User: The target is a DUF6415 family natural product biosynthesis protein from Streptomyces.

Target sequence: MTTSSTPAAEPIDFTQIESAVDRALSWRTVTPPFPGMTGLEPVLLRHVGQLLRFVEQRADELPRHSVGRALCDSAVNRTHEVLAAGPCGTTDQARADYVYDLGRVCSRLLGNVPGARP

Starting minibinder: MFDKKFVLSQIAARIDELERRNITFKANEPDEDGLAAYGPYSISREDMDVLKKLSDSSLMILYASLERTIAANA

Backbone model:
């Protein structure tokens, strides 16, 4: 049993996150439901939660009223809005839109993490 | 004289270009007085409402950083 994944998951696998983001954003032109749509949602939620913590911490360490702080805070606030809203219904289109929105905020958060190599 | 409206319009145009070309925004390298020391950053048109509230000096730093990023990817 490898239950140490939480401490060993301290390093973020940015390649894995980028792959999930690319997948979420590429589905915009595909009529839902598409293969993997429902499986991608929990993956993105996990990534967003992980990245959100990092960006929030980064924002707190940046000088007040700095450009960097403003951009990090903006990404964090948008992410909280998306998470609080959730899918706008139970239709396949509502779930696809949510997956796309998760991909977008995940991508924004990723671009605000030092060492993510976007 | 600093024309905030003009500078904001130029910032918006450069953000549009970054998005269109899929260019990752990087703040100053090296950092100028610590305001942008901690790049990279994600930036989009959705950020304009927040960016409008920055000081004139911060807006000029942002403008220069955007221009430098675009130039580096020419």
């Amino acid at each position: 049993m490898t239950t140490s994944s939480t401490p060993a998951a301290e390093p973020i696998d940015f390649t894995q996150i980028e792959s999930a983001v690319d997948r979420a954003l590429s589905w915009r032109t595909v009529t839902p439901p598409f293969p993997g749509m429902t499986g991608l949602e929990p993956v993105l939620l996990r990534h967003v939660g992980q990245l959100l913590r990092f960006v929030e911490q980064r924002a707190d360490e940046l000088p007040r009223h700095s450009v960097g702080r403003a951009l990090c805070d903006s990404a964090v606030n948008r992410t909280h809005e998306v998470l609080a809203a959730g899918p706008c219904g139970t239709t396949d289109q509502a779930r696809a839109d949510y997956v796309y929105d998760l991909g977008r905020v995940c991508s924004r958060l990723l671009g605000n993490v030092p060492g993510a190599r976007p | 004289m600093f024309d905030k409206k003009f500078v904001l319009s130029q910032i918006a145009a450069r953000i549009d270009e970054l998005e269109r070309r899929n260019i990752t925004f990087k703040a100053n390298e090296p950092d100028e007085d610590g305001l942008a020391a901690y790049g990279p950053y994600s930036i989009s048109r959705e950020d304009m409402d927040v960016l409008k509230k920055l000081s004139d000096s911060s807006l000029m730093i942002l403008y220069a950083s955007l221009e430098r990023t675009i130039a580096a990817n020419a």

All structures and binding outcomes here are computed predictions, not laboratory measurements.

How do Y38L, Y41S and E46D together affect the binder's affinity?

Expert: Predicted affinity falls sharply, so the starting design remains the reference, the best so far. The binder's Tyr38 held target Arg58 and Leu62, while its Tyr41 lay against Arg58, Gly68, Leu71 and Cys72. Leu38 makes no lasting contact, and Ser41 instead forms a backbone hydrogen bond with target Gly111. The pose shifts, and Asp46 lacks Glu46's salt bridges to target Arg104 and Arg108.

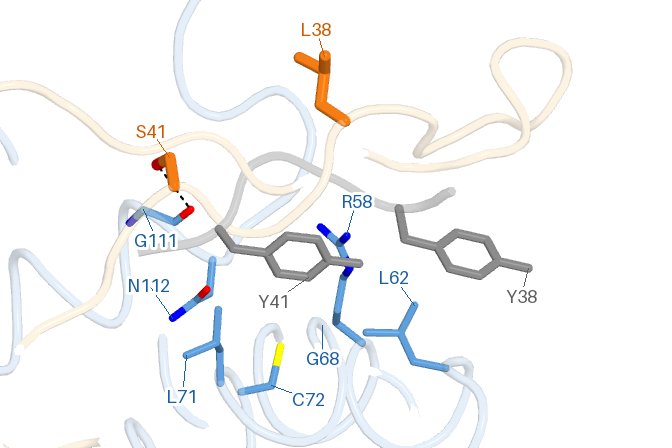
Y41S and Y38L, with old side chains gray, new ones orange, and target residues including Arg58, Leu62 and Leu71 blue. Dashes in these pictures mark polar contacts in a single prediction; the discussion ignores those that don't recur across predictions.

User: Does combining Y41S, E46D and V50G weaken binding?

Expert: Yes, greatly, in the prediction. The binder gives up the Tyr41 ring and Val50's contact with target Ala70, and no reliable pose emerges. Glycine may also destabilize its second helix.

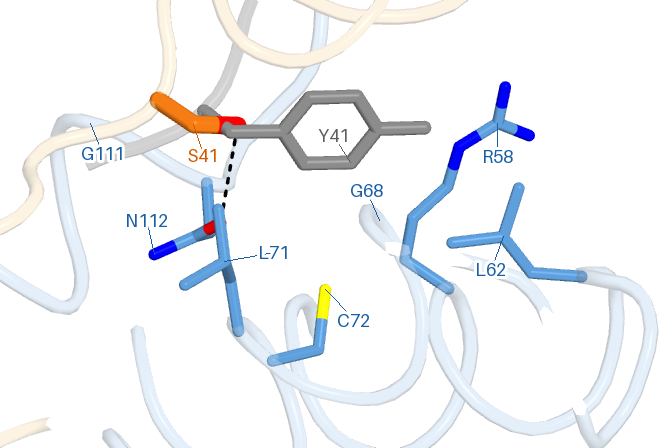
Y41S with target Arg58, Leu71 and Cys72.

User: Is complex formation favoured or disfavoured by K4R with V50T?

Expert: Favoured, as modelled, and this mutant becomes the reference. In the binder's second helix, Thr50 keeps valine's contact with target Ala70 and adds Ser74, a polar neighbour that may suit its hydroxyl. Position 4, in the first helix, has no stable contact either way, though the two changes are not separated.

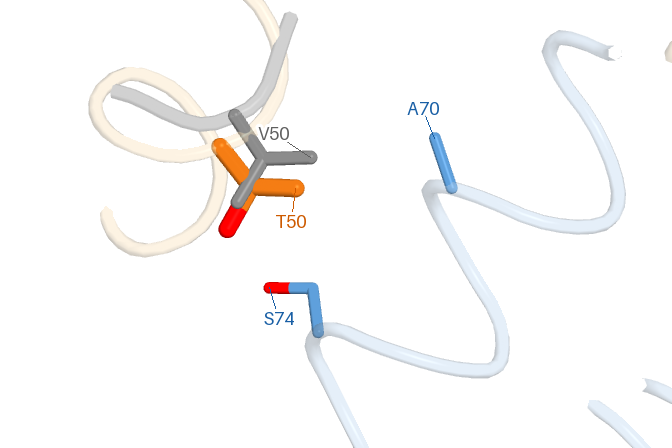
V50T beside target Ala70 and Ser74.

User: Do E29F, I43W and T50N together do anything to binding?

Expert: Yes, they are predicted to weaken it severely, leaving no dependable pose. The binder's Glu29 hydrogen-bonded to the backbone of target Val67 and Gly68, which a phenylalanine side chain cannot do. Tryptophan may crowd the spot where Ile43 met target Leu71, and asparagine lacks Thr50's methyl group.

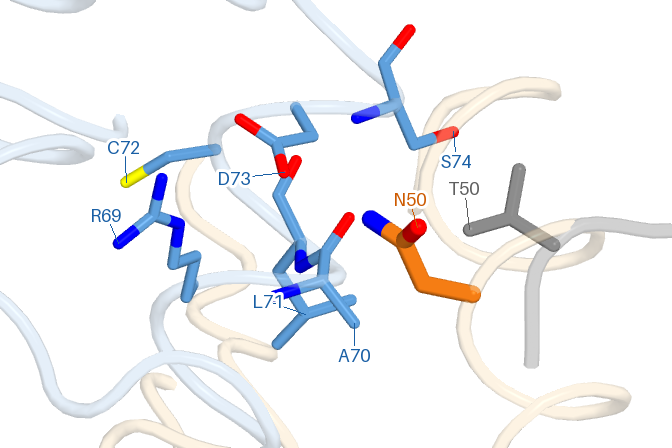
T50N overlaid on the reference pose, near target Ala70 and Ser74.

User: Would you expect A27L to help the binder engage the target?

Expert: Yes, it should help, and it joins the reference. Ala27, on the binder's first strand, only grazed target Val67. Leucine rests against it, probably providing a better hydrophobic fit. The binder's Tyr41 also gains a hydrogen bond to target Arg58.

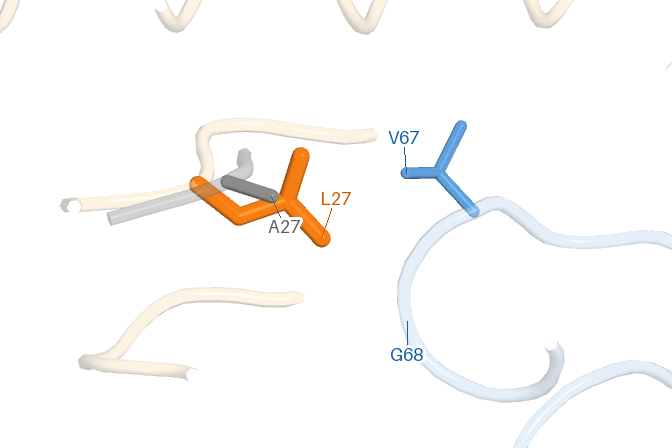
A27L beside target Val67 and Gly68.

User: Evaluate the effect of E29L with E46K on affinity.

Expert: Computed affinity drops steeply, and the binder cannot be placed with confidence. Leucine cannot supply Glu29's hydrogen bonds, and lysine puts a positive charge where Glu46 paired with target Arg104 and Arg108, presumably causing repulsion.

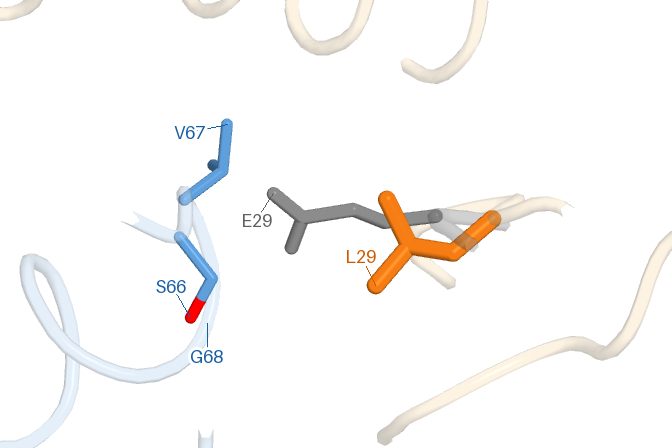
E29L overlaid on the reference pose, with target Ser66, Val67 and Gly68.

User: Does E32P with P40S weaken binding?

Expert: No, predicted binding strengthens, and both changes are kept. Ser40, on the binder's second strand, retains the backbone hydrogen bond to target Arg58 but loses proline's contact with target Pro114. Loop residue Pro32 just brushes target Pro63, where Glu32 had no regular partner. These contacts do not explain the gain.

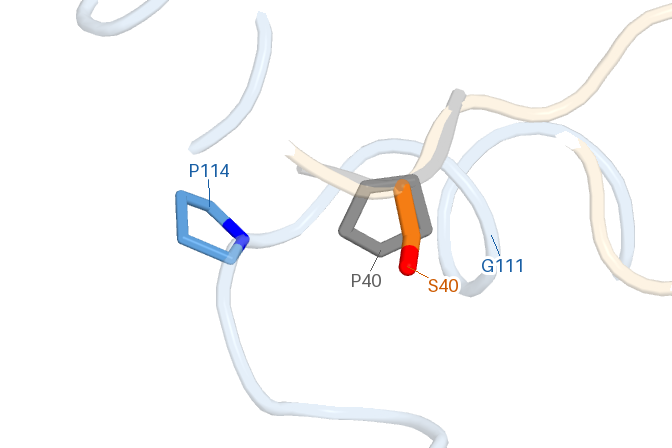
P40S with target Gly111 and Pro114.

User: Do F25Y, Y41S and S42G favour or disfavour the complex?

Expert: They strongly disfavour the modelled complex. Tyr25 loses phenylalanine's contact with target Leu71. The binder's loop pair, Tyr41 and Ser42, spanned the target from Arg58 and Leu71 to Arg108, Gly111 and Asn112; their smaller replacements only skim the surface. Binder Glu29 also lets go of target Ser66 and Val67.

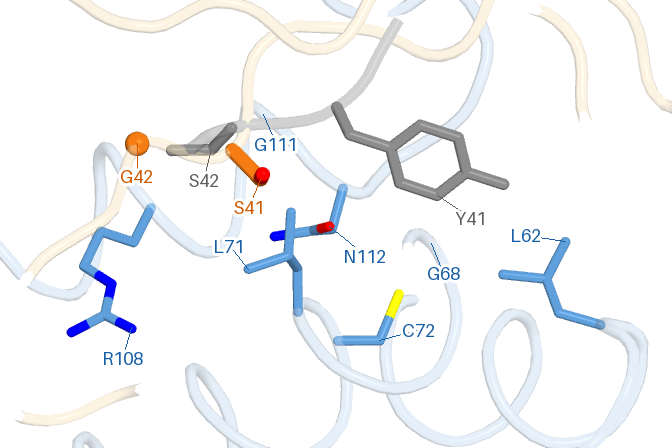
Y41S and S42G with target Leu71, Arg108, Gly111 and Asn112.

User: Does I43F with I61V affect binding at all?

Expert: Yes, predicted binding is much weaker. In the binder's loop, Phe43 still meets target Leu71, but the pose moves and Glu29 loses target Ser66 and Val67, perhaps because the ring needs more room. In the third helix, Val61 drops isoleucine's faint contact with Val67.

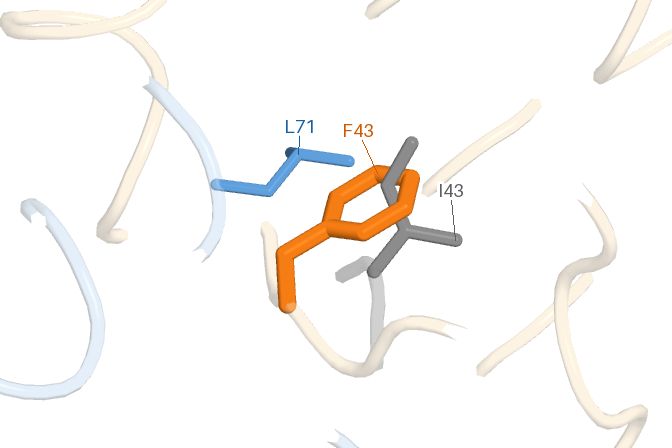
I43F beside target Leu71.

User: Should L27Y help engagement?

Expert: No, it is expected to hinder it badly. Tyrosine lies against target Val67 as leucine did, and some contacts appear elsewhere, but the binder's Phe25, Glu29 and Ser42 lose their packing against target Leu71, Val67 and Arg108, respectively. Leucine seems a good fit between alanine's short reach and tyrosine's bulk.

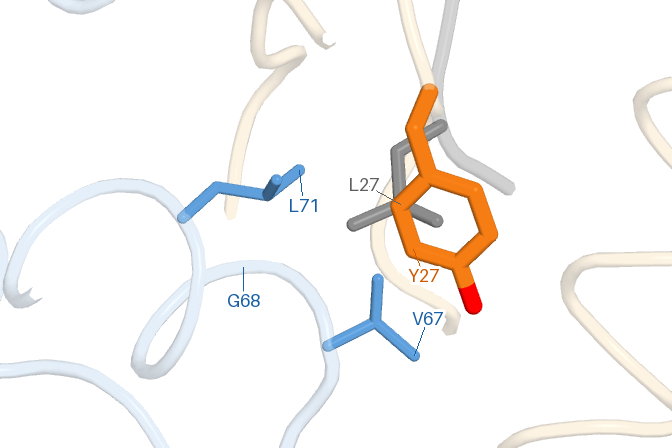
L27Y with target Val67, Gly68 and Leu71.

User: What is the effect of E29L alone on affinity?

Expert: Predicted affinity decreases greatly, with no trustworthy pose. Glu29, on the binder's first strand, bonded to the backbone of target Val67 and Gly68 at the start of a helix. Such sites expose amide groups that suit a carboxylate, which may explain why a nonpolar replacement fares poorly.

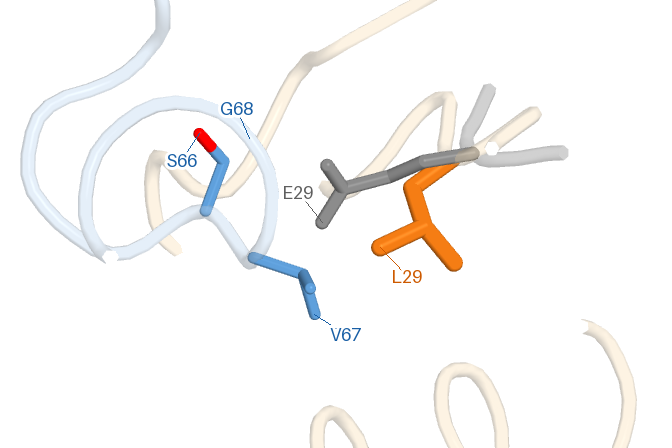
E29L superimposed on the reference pose, beside target Ser66, Val67 and Gly68.

User: Does P32E weaken binding?

Expert: No, computed binding looks unaffected, and the reference keeps Pro32. The restored glutamate leans on target Pro63, which proline only grazed. This suggests that P40S supplied the pair's earlier gain.

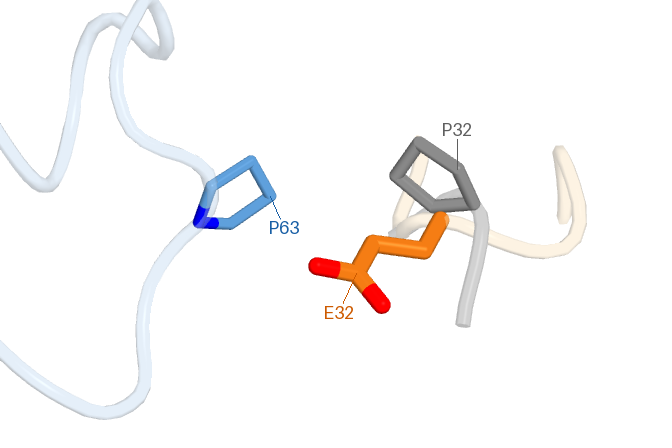
P32E beside target Pro63.

User: Is complex formation favoured or disfavoured by Y41S, S42G and T50G?

Expert: Heavily disfavoured, in the prediction. Ser41 bonds to the backbone of target Gly111, but the broad packing of the binder's Tyr41 and Ser42 is gone. Gly50 loses target Ala70 and Ser74, and Ser40 releases target Arg58. Trimming these side chains probably removes too much contact surface.

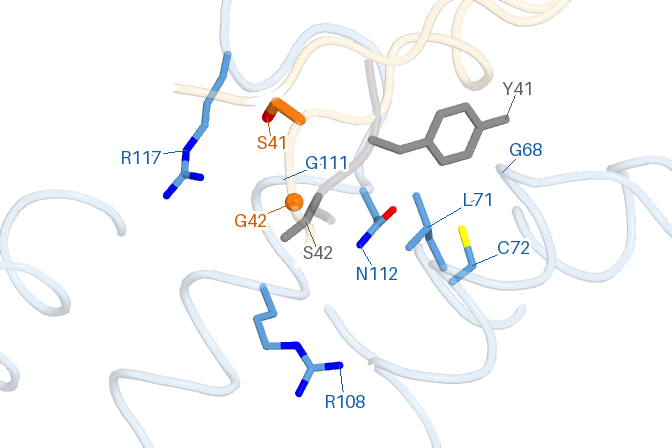
Y41S and S42G with target Leu71, Cys72, Arg108 and Gly111.

User: Does D47A do anything to binding?

Expert: Yes, it greatly weakens modelled binding. Asp47, in the binder's second helix, touched target Leu71, hydrogen-bonded to Ser74 and formed a salt bridge with Arg108. Alanine scarcely reaches Ser74. The pose shifts and binder Glu46 loses its bridge to target Arg104, suggesting that Asp47 anchors this helix.

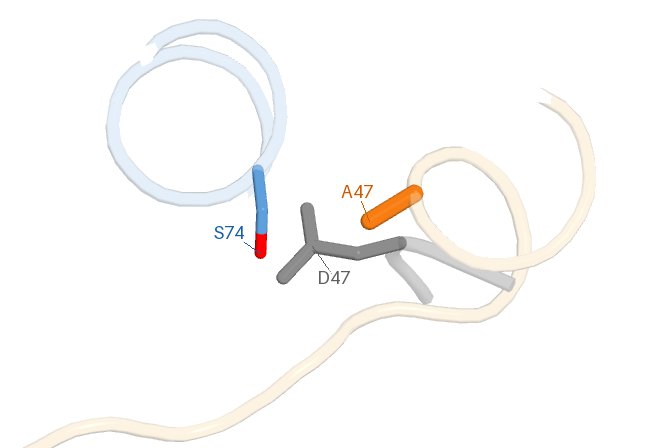
D47A near target Ser74, with the old binder overlaid on the new pose.

User: Would you expect T24I with D47N to help engagement?

Expert: No, it should hinder it severely, and no convincing pose is predicted. Asparagine keeps roughly the shape of the binder's Asp47 but lacks the charge that paired with target Arg108. That is the likelier cause, since loop residue Thr24 had no consistent contact, but T24I may contribute.

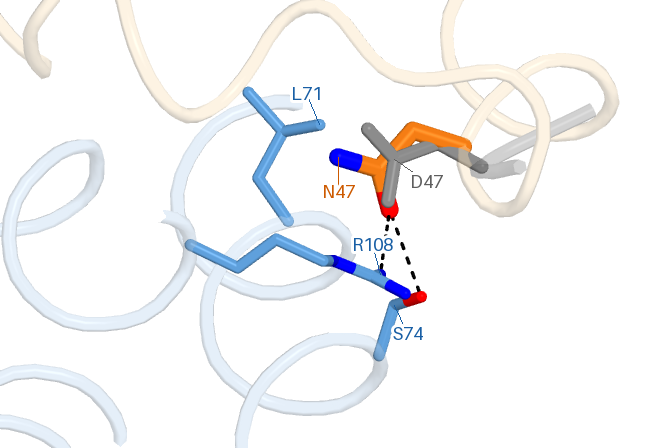
D47N with target Leu71, Ser74 and Arg108.

User: Evaluate the effect of G39E, Y41E and E46Y on affinity.

Expert: Expected affinity is far lower, and the pose is uncertain. The binder loses Tyr41's aromatic surface and Glu46's charge, and gains a side chain where Gly39 brushed target Arg58. Adding acids near that arginine apparently cannot compensate.

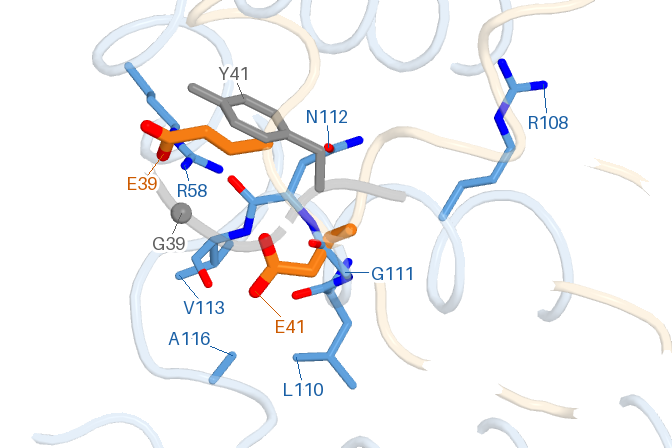
Y41E and G39E overlaid on the reference pose, with target Arg58, Arg108, Gly111 and Asn112.

User: Does I43F alone weaken binding?

Expert: Yes, predicted binding falls drastically, this time without a reliable pose. The change is therefore harmful even without I61V. The space where the binder's Ile43 meets target Leu71 seems unsuited to large rings, consistent with the mutant carrying Trp43.

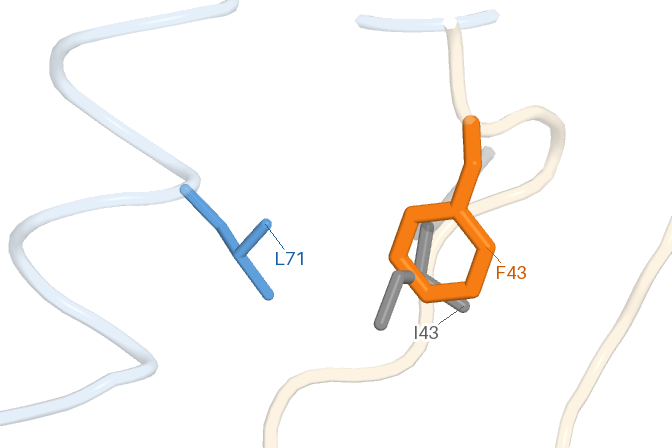
I43F with target Leu71.

User: Does E46D alone favour or disfavour the complex?

Expert: Neither; predicted formation is about the same, and the reference keeps Glu46. The shorter acid still pairs with target Arg104 but loses Arg108, which gains a hydrogen bond to binder Ser42. The earlier mutants containing E46D thus probably suffered from their other changes, including the shared Y41S.

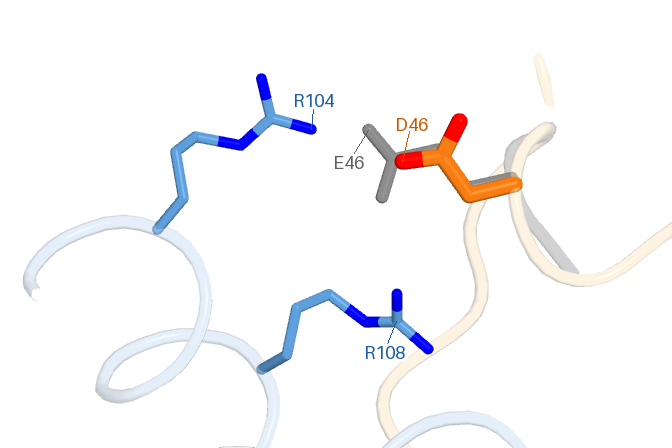
E46D with target Arg104 and Arg108.

User: Do L35E, S42H and L62V do anything to binding?

Expert: Yes, they strengthen predicted binding, and this mutant becomes the reference. In the binder, His42 preserves serine's contacts with target Arg108, Gly111 and Asn112, Val62 meets target Val67 as leucine did, and position 35 still has no stable partner. Binder Thr24 gains hydrogen bonds to the backbone of target Arg117 and Pro118, and Thr50 gains one to target Ser74, while Phe25 and Leu51 leave target Leu71. The new bonds may explain the gain, but no single change can be credited.

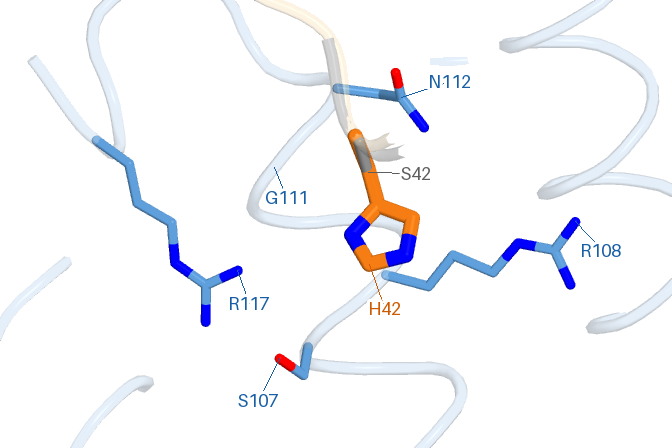
S42H with target Arg108, Gly111, Asn112 and Arg117.

User: Which design is best overall, and what does this target want?

Expert: The current reference is predicted to bind far better than the start. It carries K4R, A27L, E32P, L35E, P40S, S42H, V50T and L62V.

Final sequence: MFDRKFVLSQIAARIDELERRNITFKLNEPDPDGEAAYGSYHISREDMDTLKKLSDSSLMIVYASLERTIAANA

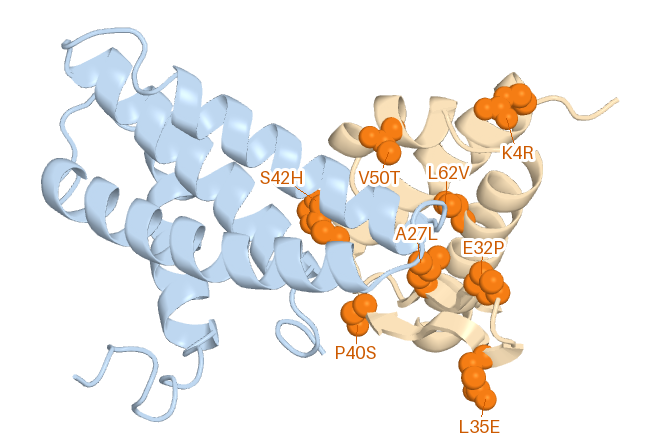
The final complex, with the target pale blue, the binder pale orange and side chains that differ from the start as orange spheres.

The predictions favour medium-sized aliphatic side chains over the target's hydrophobic patch: binder Leu27 and Val62 against Val67, and Ile43 against Leu71. Beside them, Tyr41 spreads its ring between target Arg58 and Cys72. Every mutant lacking it fares much worse, although it is never changed alone. Binder positions 40 and 42 hydrogen-bond through their backbones, with serine and histidine in the best design.

Around this centre, the predictions favour acids: Glu29 at the backbone of target Val67 and Gly68, Asp47 at target Ser74 and Arg108, and either glutamate or aspartate at position 46, facing target Arg104. Threonine at 50 appears to suit target Ala70 and Ser74. The predictions argue against aromatic bulk at binder positions 27 and 43, removing the acids at 29 and 47, and combinations that shrink 41, 42 and 50 or take the negative charge from 46.